# Designing a minibinder for an archaeal KTSC domain-containing protein

The target was a KTSC domain-containing protein from Archaea.

Target sequence: MILVERLAVKSCILRSVGYDAAQKNMEIEFSSGLVFQYAGVPAKIYADLMSSDSVGKYFSEKVRNRFRARKIGA

Starting binder: MSRLERRKRIRIIRVTRLFRRILRSAGLSSPRSLRIASRQLRIVVRAILNSDEEDGENDEADLAFLLGGLQ

Predicted complex (target, then binder):
């Protein structure tokens, strides 16, 4: 599913993050410009990611290996 | 070769093509940056080789993550 909007984040690894609460899809744009959609992501995970001290560290520990990813666009 | 081995070769080809694309777009040229980038590729390839899975849905995302700090 397509997310409507991604918000820029301060991270050397991640460029922007978007979330579709209805579909529980989280879009991650990496610093390379590549965008991946992570499926089945609870809203709490998204909220905690966006409020964390290090978005990249939180992603690595709580998202990267817990939800399936699909490349979008390319 | 087995179906699993054939699938792993496809997964390795995909991540290697993505690796080259990321290097080109990022303009990585320093020996240190290339050494770090190559190490990250080897981590992903080793994980594919040791995997019991035929489908590497997260392979490309994992590589993009591991290379993200070089840009």

All structures were computer-generated, and the effects on binding were predicted from them rather than measured.

## Helix 3 and the loop leading into it

When A61R was applied to the starting binder, the first reference, binding was predicted to weaken sharply. A61, in binder helix 3, had rested against target F36, whereas the arginine mutant could not be placed reliably on the target. A long, charged side chain probably did not fit where a methyl group had met an aromatic ring.

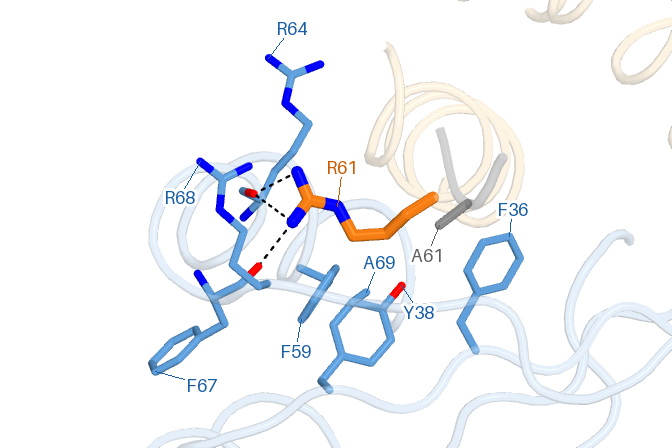
A61R near target F36, Y38 and R64, with the old side chain gray, the new one orange and target residues blue. Throughout, dashed lines are the polar contacts of just the one model drawn; the text follows the consensus of the predictions, so the two can differ.

N58I+A61M appeared to impair predicted binding severely. Binder loop residue N58 had hydrogen-bonded to the backbone of target R64, F67 and A69, which an isoleucine side chain cannot do, and methionine added bulk beside target F36. No dependable complex emerged, and this design alone could not apportion the blame.

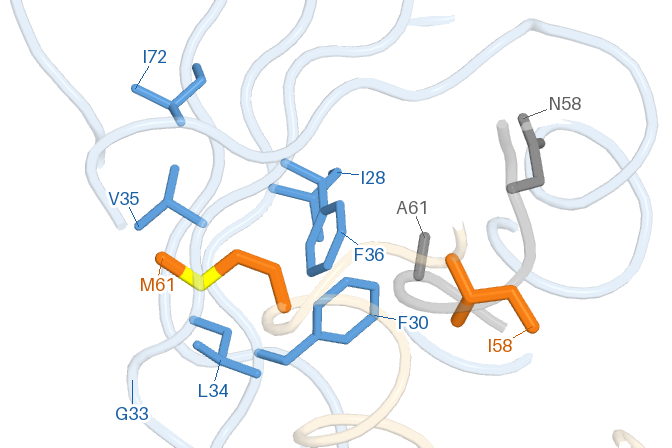
N58I+A61M laid onto the reference pose, with target F30, L34 and F36.

The E57L+A61E mutant was expected to bind far less avidly than the reference. Leucine could not keep the salt bridge from binder E57 to target R68, and glutamate brought charge to the position facing target F36. Either could have contributed, as the binding mode became uncertain.

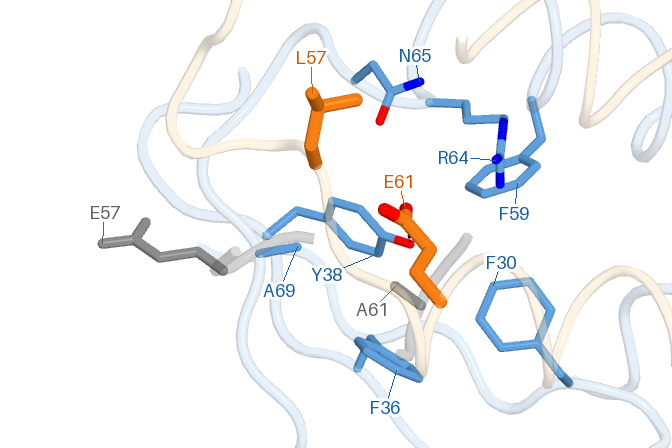
E57L+A61E with target F30, F36, Y38 and R64.

For this binder, D62N helped predicted binding, and the design became the reference. This helix 3 position traded a salt bridge with target R64 for a hydrogen bond to target N65. Exposed salt bridges often contribute little because water competes for both charges, which may explain why a neutral amide served better.

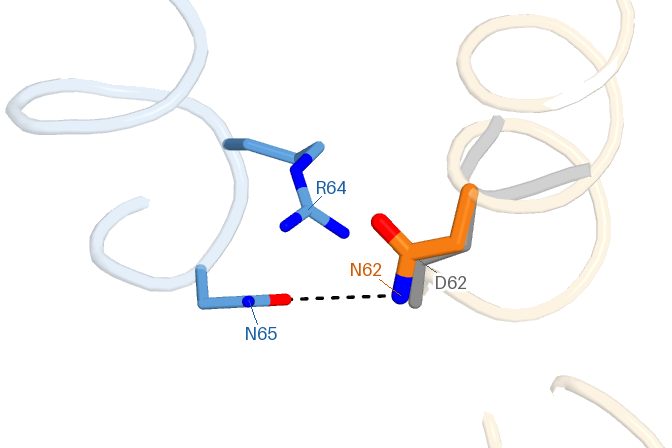
D62N with target R64 and N65.

With E57G+F65A applied, modelled binding weakened. F65, in binder helix 3, had nestled among target I13, F30, F59, S60 and R64, but alanine reached only F30, presumably leaving this largely hydrophobic site underfilled. Glycine gave up the salt bridge to target R68, although binder D55 formed one instead.

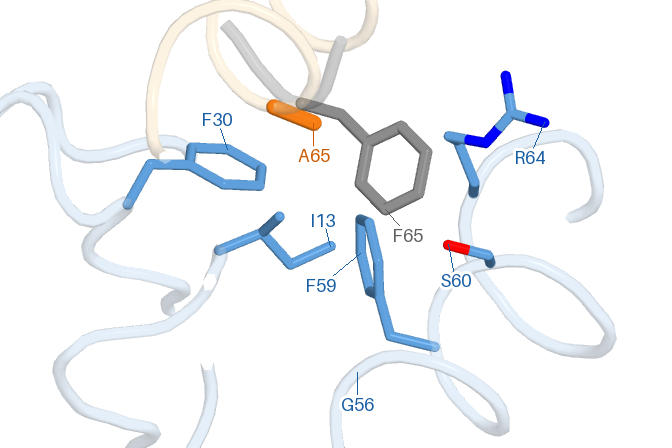
F65A with target I13, F30, F59, S60 and R64.

## The flanking loops and helix 1

E57W+G68N appeared to impair binding in the model. Tryptophan still lay against target R68 but lost the salt bridge. In the binder's tail, N68 hydrogen-bonded to target I13, S31 and S32 and touched I13 and F30, where glycine had only grazed the surface. Meanwhile, binder L18 lost contact with target L34. The losses seemingly outweighed the gains.

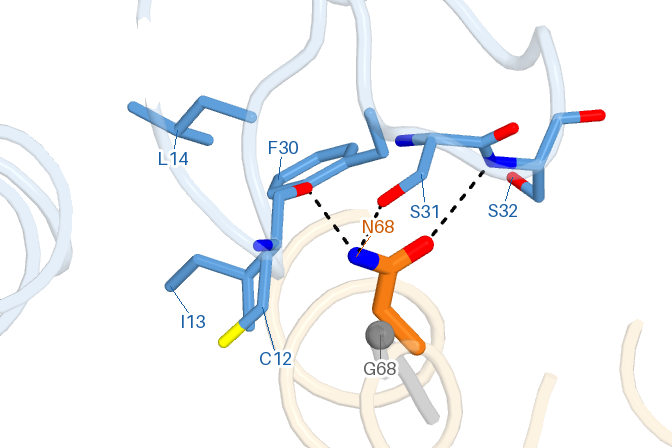
G68N with target I13, F30, S31 and S32.

The N58I mutant was predicted to bind much less avidly than the reference. Even without A61M, it left no reliable bound arrangement. The binder's asparagine probably anchored its loop through hydrogen bonds to the backbone of target R64, F67 and A69, a job no hydrocarbon side chain could take over.

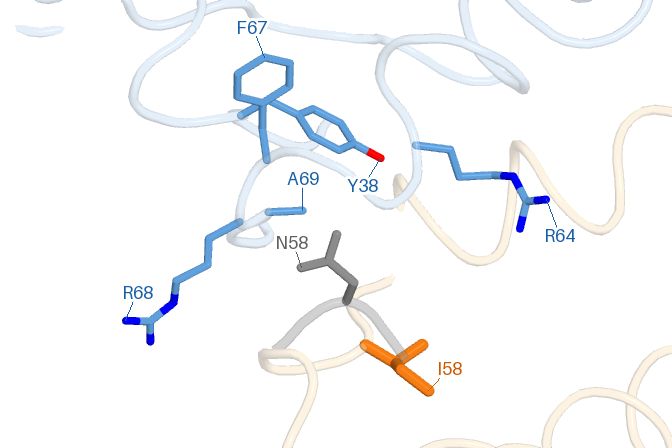
N58I laid onto the reference pose, with target R64, F67, R68 and A69.

For this binder, L18Y greatly hindered computed binding. L18, in binder helix 1, had made a hydrophobic contact with target L34, and with tyrosine the binder's placement became doubtful. The rigid ring and its hydroxyl may have been too much for a space suited to leucine.

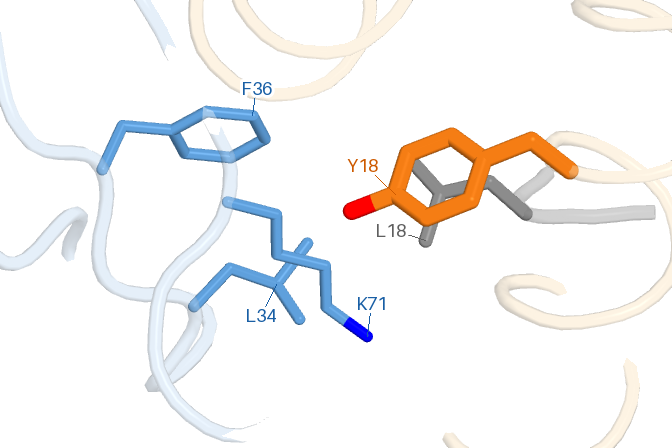
L18Y with target L34, F36 and K71.

When E57G was applied alone, binding was predicted to strengthen, and the mutation joined D62N in the reference. Glycine only brushed target R68 and A69, while binder D55 again took over the salt bridge to R68, perhaps because a more flexible loop could present it better. This result also pointed to F65A as the harmful half of E57G+F65A.

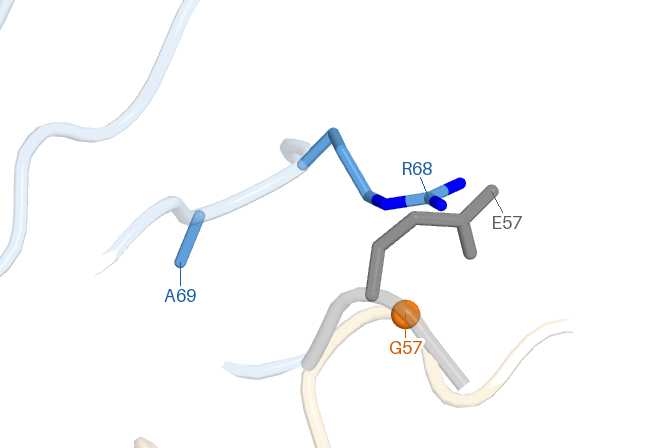
E57G with target R68 and A69.

## Helix 3 and the C-terminal tail

F65R appeared to impair modelled binding drastically. Phenylalanine had filled the site lined by target I13, F30 and F59, and the mutant gave no convincing complex. Arginine would have put a positive charge among those nonpolar groups and near target R64, probably a greater penalty than the gap left by alanine.

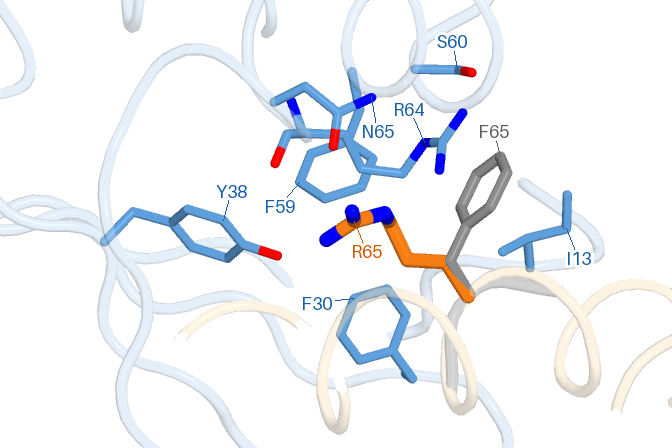
F65R laid onto the reference pose, with target I13, F30, F59 and R64.

The A61M mutant was expected to bind far less avidly than the reference. Alanine's contact with target F36 gave way to an uncertain binding mode. Since methionine is uncharged and hydrophobic, its failure suggested that size alone could spoil this position.

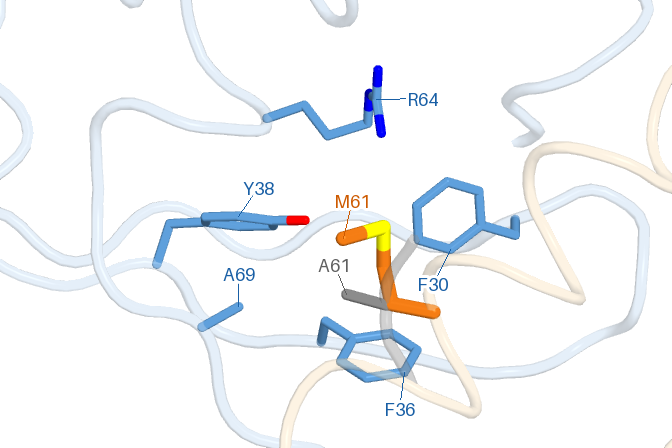
A61M with target F30, F36, Y38 and R64.

For this binder, G69F hindered predicted binding. The tail glycine had only skimmed target C12 and I13. Phenylalanine settled against I13, but binder Q71 lost its hydrogen bond to the backbone of target S32. The ring may have gained its contact by displacing the tail.

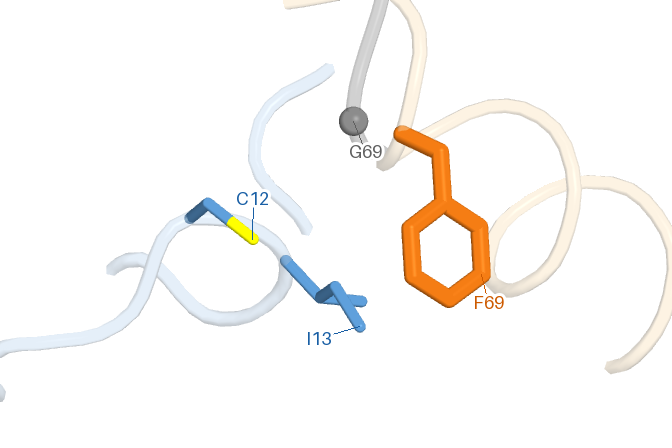
G69F with target C12 and I13.

When G68A was applied, binding was predicted to persist essentially unchanged, and the mutation was not kept. Alanine preserved the backbone hydrogen bond to target S31 and added packing against target I13 and F30. However, binder N62 and Q71 no longer leaned on target R64 and S31, respectively, so the changes may have cancelled.

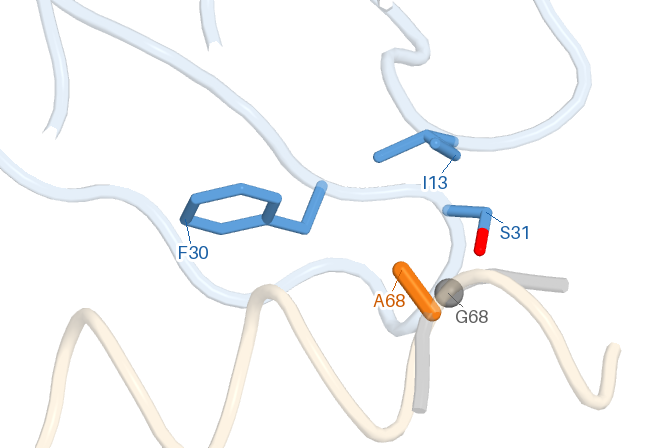
G68A with target I13, F30 and S31.

A61T appeared to impair computed binding severely. Even this modest enlargement of the residue facing target F36 left no trustworthy complex. Threonine's branched side chain also favors helices less than alanine does, but crowding was the simplest explanation covering every replacement tried here.

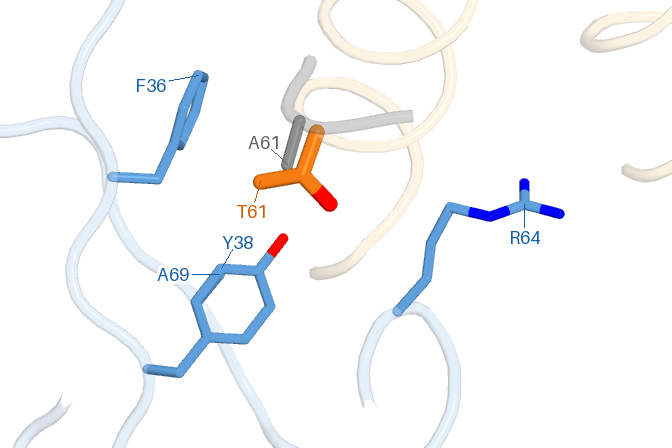
A61T with target F36, Y38, R64 and A69.

## Helices 1 and 2 and the edges of the interface

The Q40R+E53S mutant was predicted to bind more avidly than the reference, and both mutations were carried forward. Neither binder position 40, in helix 2, nor 53, in a loop, touched the target consistently before or after, and binder Q71 lost its hold on target S32. The contacts did not explain the gain, and neither mutation was tested alone.

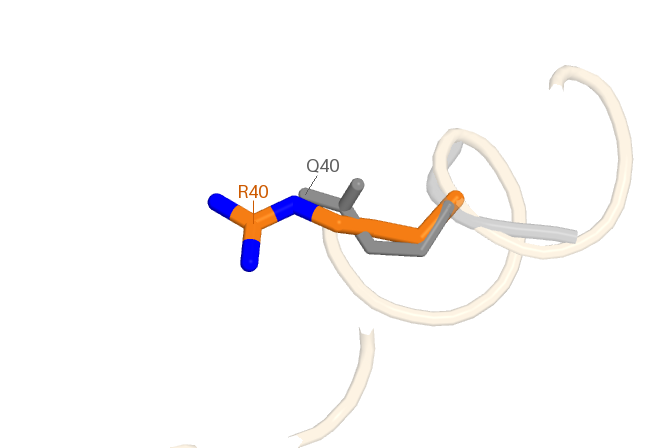
Q40R, with no target residue close enough to be drawn.

For this binder, L18F+G69D strongly hindered modelled binding. Binder F18 lay against target K71 instead of L34, while binder D69 lost glycine's light contacts with target C12, I13 and S31. New packing of binder N58 on target R68 and binder Q71 on target S32 did not compensate. The result echoed L18Y and G69F, but could not be assigned to either mutation.

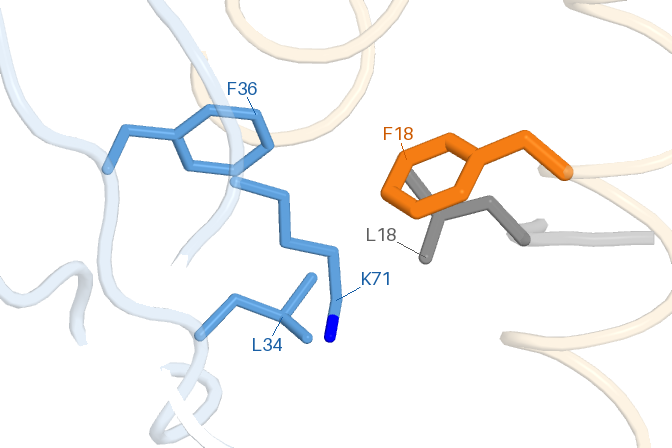
L18F with target L34, F36 and K71.

With L23V applied, predicted binding stayed about the same, and the reference was retained. Neither leucine nor valine at this helix 1 position made lasting contact with the target, consistent with a conservative exchange outside the interface.

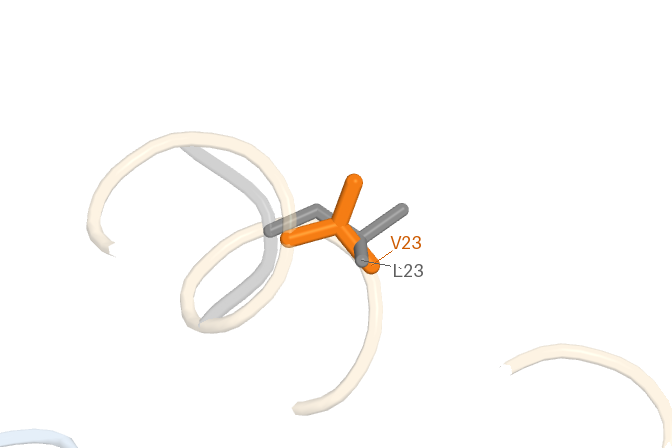
L23V, with no target residue near enough to be shown.

A26S+L28I appeared to improve binding in the model, and both mutations were kept. Serine in binder helix 1 lightly touched target S32, where alanine had made no stable contact, while binder loop position 28 stayed out of the interface. Binder N62 also regained its hydrogen bond to target N65. A small shift in the binder's seating might have been responsible, though the separate roles of the mutations remained unknown.

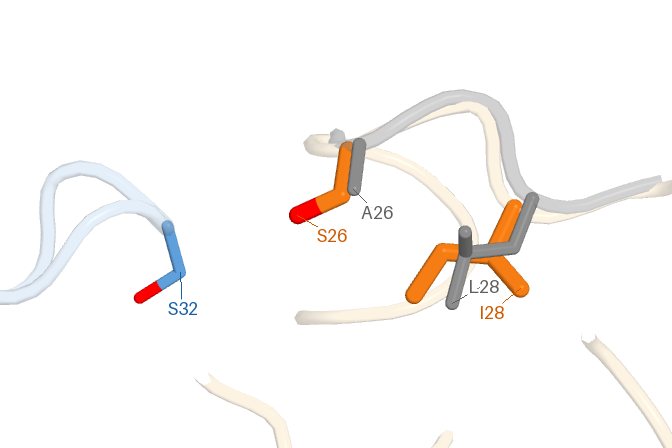
A26S+L28I with target S32.

## The interface as a whole

The best design carried A26S+L28I+Q40R+E53S+E57G+D62N. Its interface was modelled with confidence, and it was predicted to bind far better than the starting binder.

Final sequence: MSRLERRKRIRIIRVTRLFRRILRSSGISSPRSLRIASRRLRIVVRAILNSDSEDGGNDEANLAFLLGGLQ

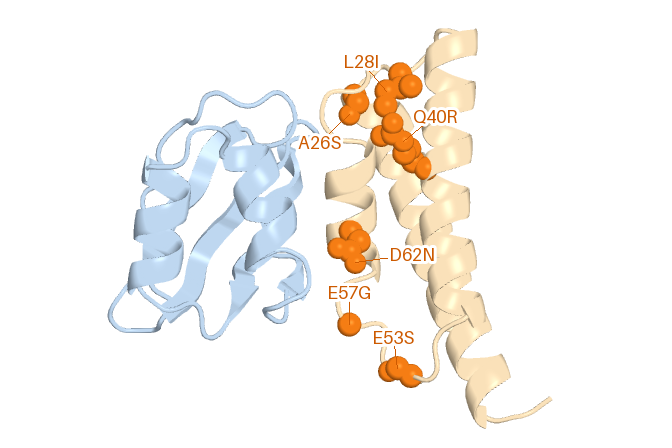
The final complex, with the target pale blue, the binder pale orange and side chains that differ from the start as orange spheres.

The predictions favored a binder whose helix 3 fitted closely against the target's aromatic surface. Binder F65 supplied a large hydrophobic ring for target I13, F30 and F59, while the small binder residues A61 and A64 lay against target F36. In binder helix 1, aliphatic L18 and I22 covered target L34.

Around this core, the predictions favored amides at binder positions 58 and 62, with N58 bonding to the backbone of target R64, F67 and A69, and N62 to target R64 and N65. They preferred glycine at binder position 57, alongside a salt bridge from binder D55 to target R68, and at position 69, whose backbone bonded to target C12 and S31. The pairs Q40R+E53S and A26S+L28I also helped, despite making little or no direct contact.

The changes to avoid in the binder, by these predictions, were enlarging A61, shrinking or charging F65, making N58 hydrophobic, and placing aromatic rings at positions 18 or 69. Extra contacts from the tail brought no predicted benefit when others were lost in exchange.